# Fitting a helical minibinder to a CBS domain protein

A surface that mixes oily and charged side chains poses a chemical problem: a binder must shield the first kind from water without stranding the second. The site on this CBS domain-containing protein from Saprospirales offered such a mixture, spread over helices and loops. The binder was a 73-residue miniprotein.

Target sequence: MNQYPSVTKFMATKLITFTPETDIREAIDVILKKKISGAPILNEKRELVGMLSEVDCLRILLEGPYNEEPKKMTKVADYMSTSVKTISTDKTILDAAYEFVHSGFKRLPVTENGQLVGQISRVDVLRAIQKMEPHIKHVPDSWKGREPKLPDHKKSRFSENA

Starting binder: SEEERLERIPKEFKEPMKKLLEEVKGHEELRKQAERYLRMMEEMEENGEPPHVRAAVFAAMVLRLMEMMDANQ

Here is the predicted structure of the unmutated complex.
Amino acid sequence: MNQYPSVTKFMATKLITFTPETDIREAIDVILKKKISGAPILNEKRELVGMLSEVDCLRILLEGPYNEEPKKMTKVADYMSTSVKTISTDKTILDAAYEFVHSGFKRLPVTENGQLVGQISRVDVLRAIQKMEPHIKHVPDSWKGREPKLPDHKKSRFSENA
Amino acid sequence: SEEERLERIPKEFKEPMKKLLEEVKGHEELRKQAERYLRMMEEMEENGEPPHVRAAVFAAMVLRLMEMMDANQ
């Protein structure tokens, strides 16, 4: 019997995404200006083919080809990570916690049949467990109030068509 | 002992917690917090909390330690 909520119950579903052909300067501007952790990259069939993270954007701005003239590497495809770890919709928030604990990743794209349907973060998992906690008799309030406050986290609100 | 406390946590999290305990040895506040979490797991088990509840709470504890470690870098 599965006692844990699905990742789909707590994942973000309004995601900023790009295509491999998106101009890299536009993608960097969006990621940094909107302060999002990263954006999935979808092909024309809306399959997940890559990821461009905030850390990737910062590294791109500080390094090599982006700063050269004439510019030859202008597309998201030229810079995106193509080895993307995902989690499927049939997994629970505890499965997601396991992945975060073992990998050190802070977020995972959620997929169903190769299609992106959302993104779940460590903070989403913590919020899911916190929602369960009001019903757990022996969980001390101190782990909510004595620990460093988690960084502010906001789910993406922008259309996938961006 | 640390070994005895580690035997009481959910199997899936034994190796990650062991790694975290090694990583926090140089941080007294984080080390104390990790030890507090292990003691809380012992108390929950002794009080008869269901395994699925203990697993979820422990997952939250591990994730919070990871966030605290990230914040201290």

All structures were computer models, and all binding effects were predicted from them, not measured. Each mutant was built on the best binder so far, called the working design. Replacements were always in the binder, and the residues they touched were the target's.

## Helix 2 and both ends of helix 3

The first mutant combined p.Met40Glu and p.Met61Leu. Met40 had rested on target Pro140, while Met61 had no lasting contact. Predicted binding came out stronger than for the starting binder, and both replacements were carried forward. In a shifted pose, Glu40 kept Pro140 and hydrogen-bonded to target Ser142, including its backbone, while Leu61 met Trp143. Either could have helped.

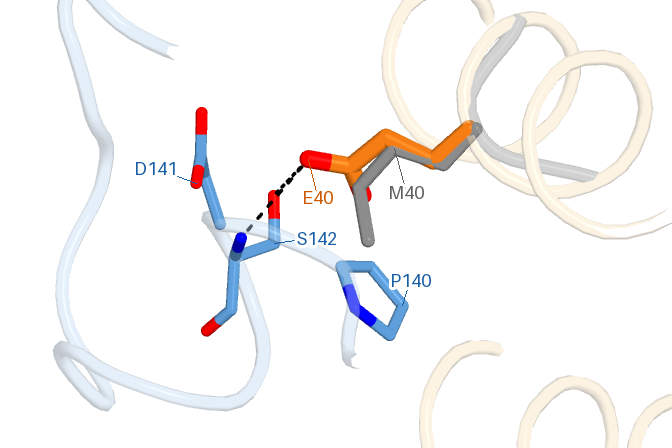
p.Met40Glu beside target Pro140, Asp141 and Ser142, with the old side chain gray, the new one orange and target residues blue. Dashes in these pictures mark polar contacts in a single prediction; only those that persist from model to model count as bonds in the text.

Next came p.Ala55Asp with p.Asp70Gly. Ala55 had grazed target Tyr4 and Leu94, and Asp70 had formed salt bridges with Lys106 and Arg122. Predicted binding worsened sharply. No reliable pose emerged, perhaps because one carboxylate arrived beside a leucine while another left its positive partners.

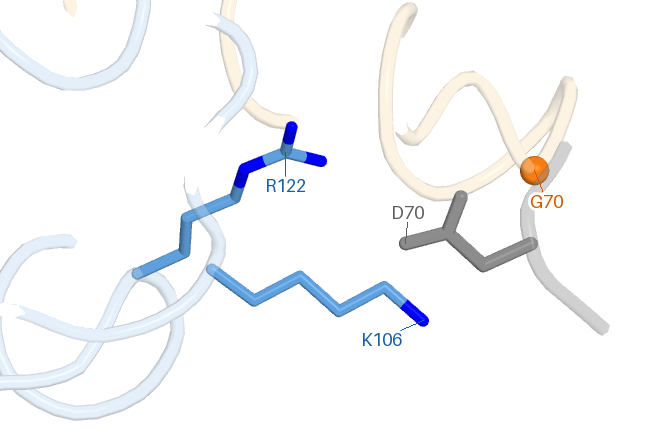
p.Asp70Gly with target Lys106 and Arg122.

The pair p.Asn47Gln and p.His52Asn replaced residues that had hydrogen-bonded to target His138 and to Gln3 and Tyr4, respectively. This binder was predicted to engage the target less tightly than the working design did. Gln47 touched His138 without the hydrogen bond, and Asn52 kept only the backbone bond to Tyr4. Either loss might have mattered.

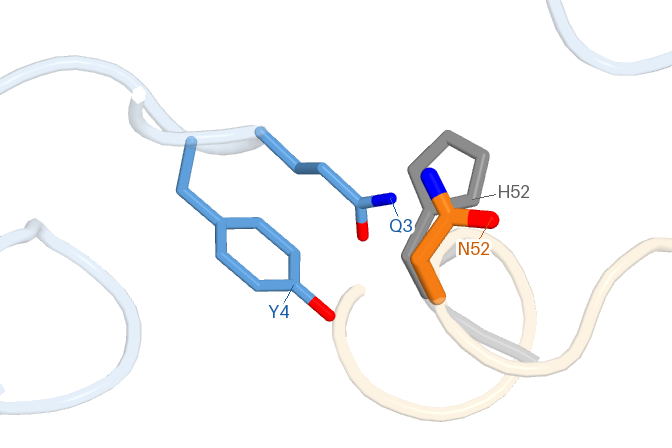
p.His52Asn with target Gln3 and Tyr4.

With p.Val53Glu, which replaced a valine lying against target Ile136, computed binding came out much weaker. The pose moved, and Glu53 sat near target Glu133. Trading a hydrophobic contact for like-charge repulsion was the likely cause.

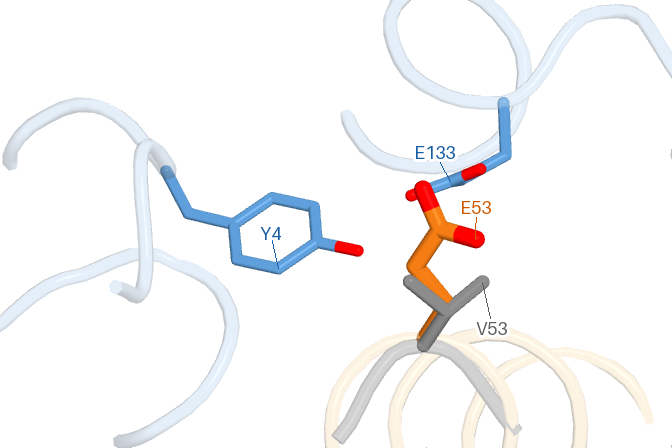
p.Val53Glu with target Tyr4 and Glu133.

## Along helix 3, with helices 1 and 2 beside it

The replacements p.Glu67Lys and p.Asp70Ile removed acids that had paired with target Arg122 and, for Asp70, Lys106. Modelled binding worsened greatly, with no dependable pose. Losing both acids while presenting a lysine to a positive patch probably spoiled the charge match.

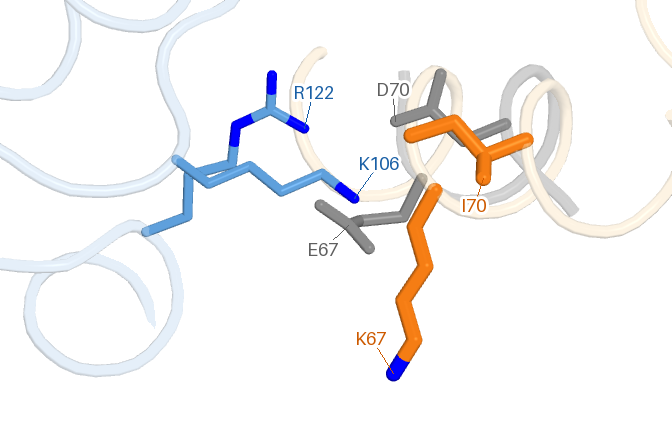
p.Glu67Lys and p.Asp70Ile with target Lys106 and Arg122.

Another mutant carried p.Ala59Glu and p.Val62Ile. Ala59 had brushed target Leu94, Ala97 and Ile129, and Val62 had leaned on Val101. This binder was expected to engage far less tightly than the working design. Its placement was uncertain. Burying a charge among nonpolar groups seemed the likelier problem, though isoleucine was not tested alone.

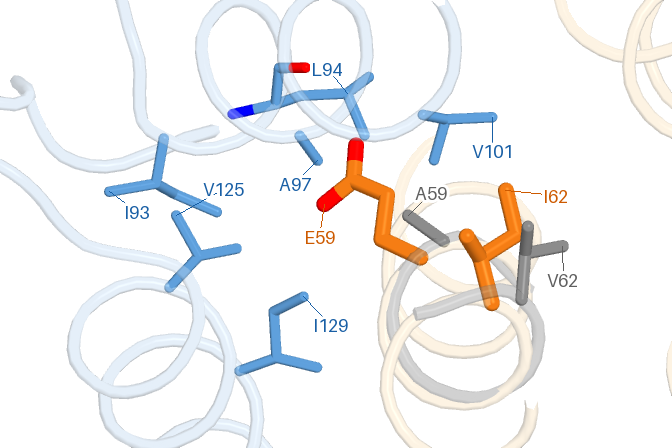
p.Ala59Glu and p.Val62Ile near target Leu94, Ala97, Val101 and Ile129.

Then p.Phe13Tyr was paired with p.Gln33Asp. Phe13 had nestled against target Leu94, Tyr98 and Val101, while Gln33 had skimmed Ser142 and Pro148. Predicted binding came out far weaker. Asp33 gained a salt bridge to target Arg146, but the pose shifted, Tyr13 exchanged Leu94 for His102, and binder Glu40 lost Ser142. Those losses may have outweighed the new ion pair.

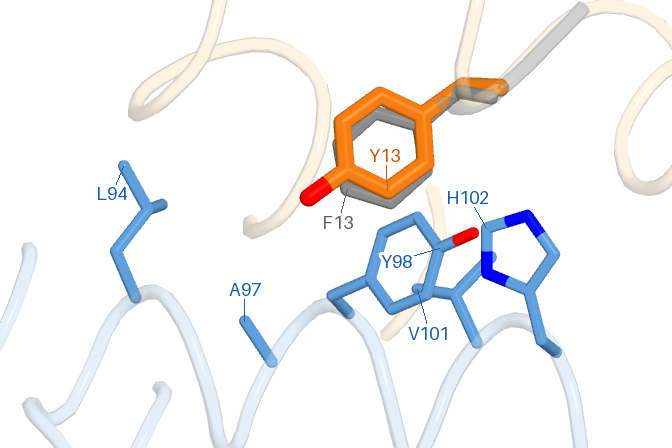
p.Phe13Tyr with target Leu94, Tyr98, Val101 and His102.

With p.Glu43Arg and p.Ala59Arg, one arginine replaced a residue without a regular partner, and the other replaced the alanine near target Leu94, Ala97 and Ile129. Computed binding worsened severely, and no convincing pose was found. As with glutamate, a long charged side chain probably fitted poorly at position 59.

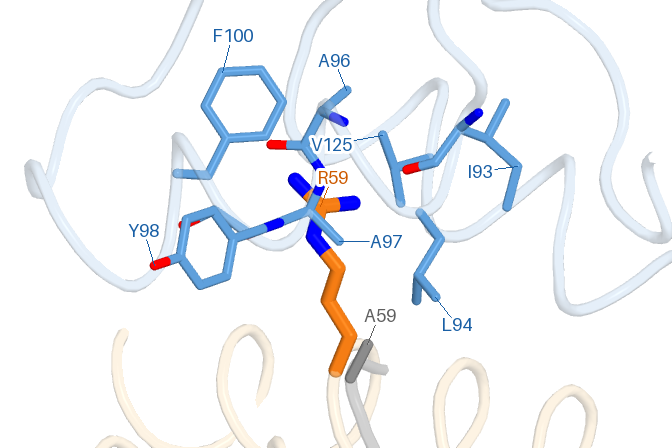
p.Ala59Arg near target Leu94, Ala97, Phe100 and Val125.

## Helix 1 and the middle of the interface

The single replacement p.Pro16Glu changed a helix 1 proline that had touched target Val101 and His102. This binder was predicted to engage the target much more tightly, and it became the working design. Glu16 itself touched only Val101. However, the pose shifted, so that binder Arg5 formed a salt bridge with target Asp95 and binder Ile9 settled on Leu94 and Tyr98, while some contacts around target Pro140 and His138 disappeared. Proline lacks the backbone NH that helices use for hydrogen bonding, so removing it may have let helix 1 seat better.

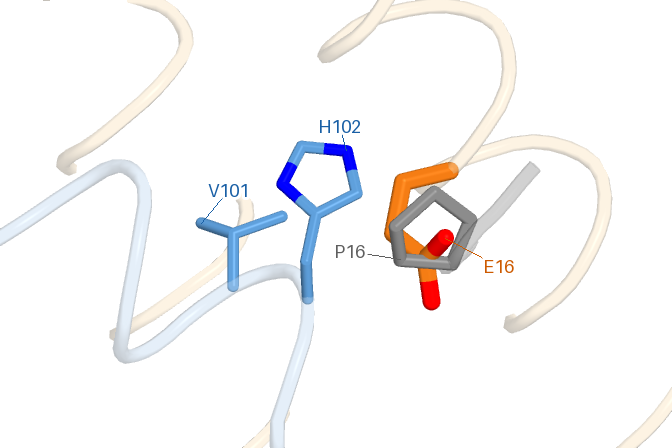
p.Pro16Glu with target Val101 and His102.

Next were p.Leu63Ala and p.Glu67Gln. Leu63 had filled a pocket lined by target Ala97, Phe100, Val101, Arg122, Val125 and Leu126, and Glu67 had paired with Arg122. Modelled binding came out much weaker, without a trustworthy pose. Alanine presumably left the pocket underfilled, although a salt bridge was removed as well.

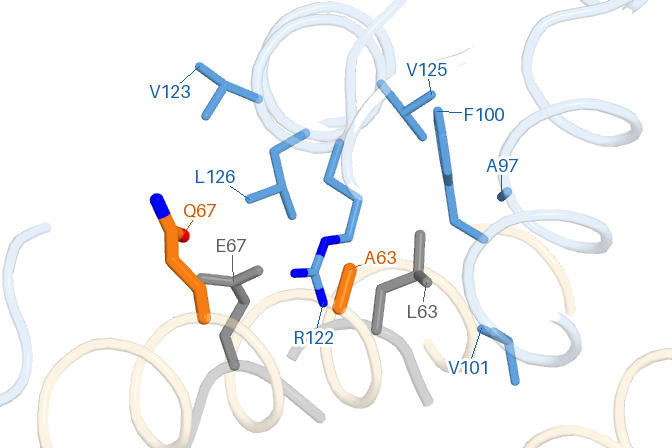
p.Leu63Ala and p.Glu67Gln near target Phe100, Val101, Arg122 and Leu126.

The following mutant joined p.Glu40Ile and p.Ala59Phe. Glu40 by now had no stable contact, and Ala59 lay lightly against target Ala97 and Ile129. Predicted binding worsened greatly. Ile40 reached target Pro140, and Phe59 met Ala97, Val101, Val125 and Ile129, but the binder moved and its Phe13 and Ala55 lost Leu94. Alongside the glutamate and arginine results, this suggested that position 59 had little room even for hydrophobic bulk.

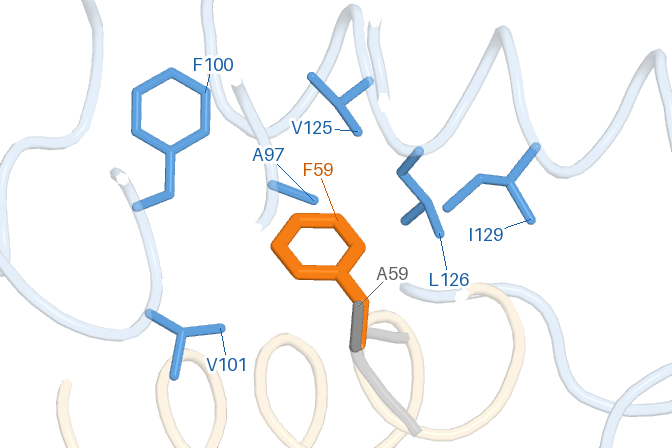
p.Ala59Phe with target Ala97, Val101, Val125 and Ile129.

In p.Phe13Met with p.His52Met, the phenylalanine had contacted target Leu94, Tyr98, Val101 and His102, and the histidine had made a backbone hydrogen bond to Tyr4. This binder was expected to engage about as tightly as the working design, which was retained. Met13 kept only Tyr98 and Val101, while Met52 preserved the bond and spread along target Met1 through Tyr4. Gain and loss may have cancelled.

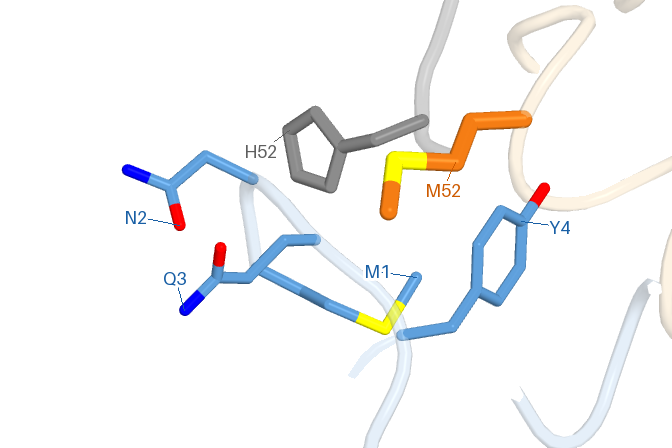
p.His52Met with target Met1, Asn2, Gln3 and Tyr4.

On its own, p.Leu63Gln replaced the leucine enclosed by target Phe100, Val101, Leu126 and their neighbours. Computed binding came out far weaker, and no credible pose remained. Glutamine is close to leucine in size, so the likely problem was a polar amide in an oily pocket.

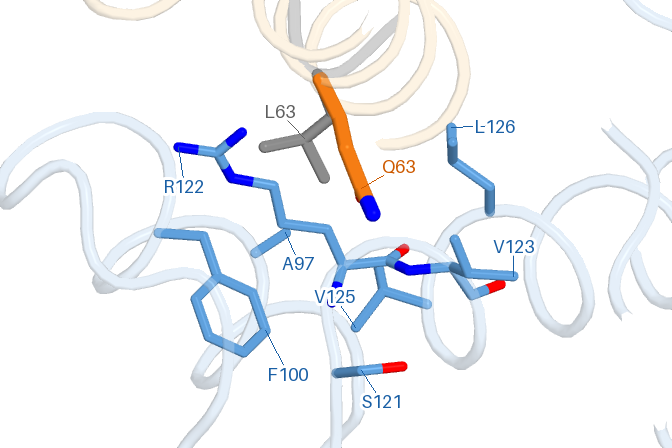
p.Leu63Gln near target Phe100, Arg122, Val125 and Leu126.

## Facing the target's C-terminal region

With p.Tyr37Asn, at a helix 2 position lacking a consistent contact, predicted binding held, and the working design stayed. Asn37 hydrogen-bonded to target Ser142, perhaps gaining little over the bonds that water could supply.

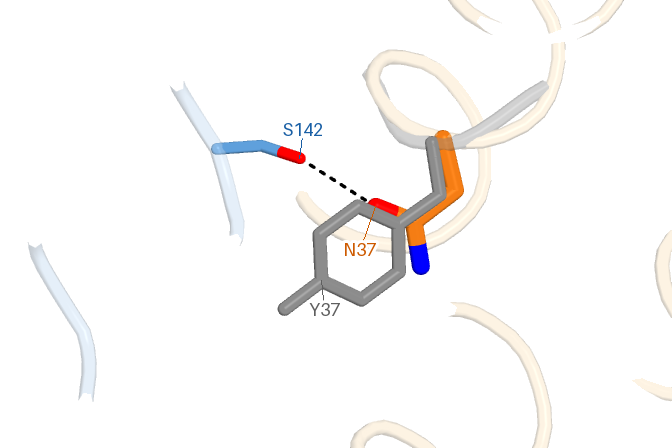
p.Tyr37Asn with target Ser142.

The binder bearing p.Val57Gly, whose valine had touched target Ile136, was predicted to engage about as tightly as the working design. Glycine made no regular contact, so that packing apparently contributed little. It was not adopted.

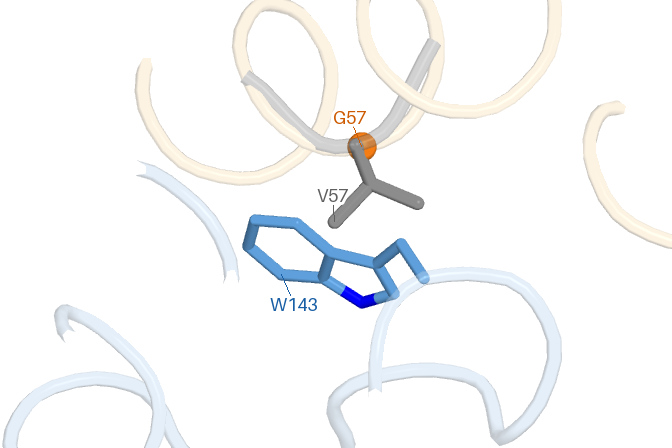
p.Val57Gly with target Trp143.

With p.Met68Arg, replacing a methionine that had no persistent partner, modelled binding came out about equal. Arginine found no partner either, which probably explained the indifference, and methionine stayed.

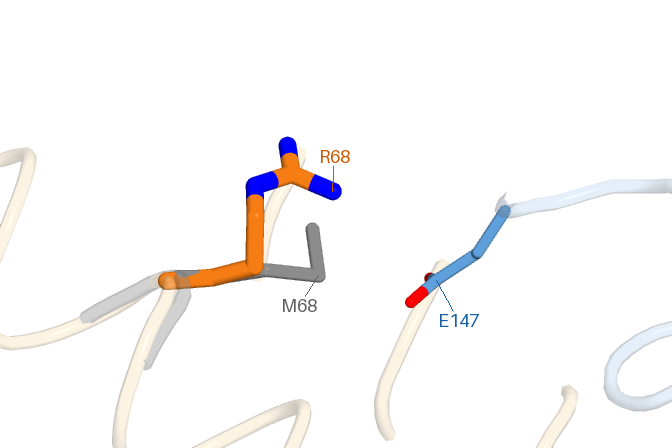
p.Met68Arg with target Glu147.

The replacements p.Tyr37Leu and p.Glu67Leu changed an unengaged tyrosine and the glutamate paired with target Arg122. Predicted binding held, leaving the working design unchanged. Leu37 made no lasting contact, while Leu67 met target Val123 in a shifted pose. That salt bridge thus appeared replaceable, which pointed toward the accompanying changes at positions 63 and 70, or lysine's charge, in the earlier mutants.

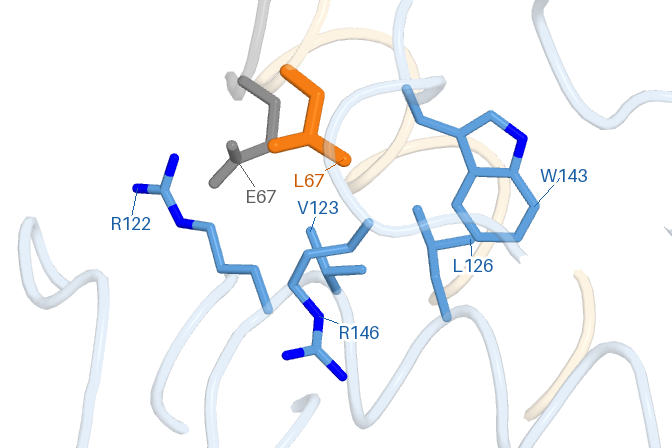
p.Glu67Leu with target Arg122, Val123 and Leu126.

## The whole interface

The best design carried p.Pro16Glu, p.Met40Glu and p.Met61Leu. It had a confidently modelled interface and was predicted to bind far better than the starting binder.

Final binder: SEEERLERIPKEFKEEMKKLLEEVKGHEELRKQAERYLREMEEMEENGEPPHVRAAVFAALVLRLMEMMDANQ

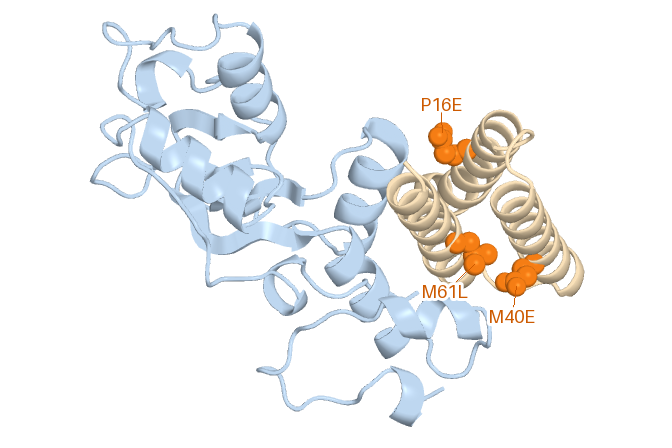
The final complex, with the target pale blue, the binder pale orange and the changed side chains as orange spheres.

The predictions favored a hydrophobic centre, with binder Leu63 in the pocket around target Phe100, Val101 and Leu126, and a small alanine at position 59. On helix 1, they favored glutamate over proline at 16, with Ile9 and Phe13 covering target Leu94 and Tyr98 and Arg5 paired with Asp95. An acid at 70 facing target Lys106 and Arg122 looked worth keeping, although it was never changed alone. Positions 37, 57 and 68 tolerated the replacements tried, and 67 accepted leucine. Glu40 and Leu61 had no lasting contacts in the final pose, so their roles remained uncertain.

The changes to avoid, according to these models, were a polar or undersized residue at binder position 63, bulk or charge at 59, an acid at 53 near target Glu133, and probably a positive charge facing target Arg122.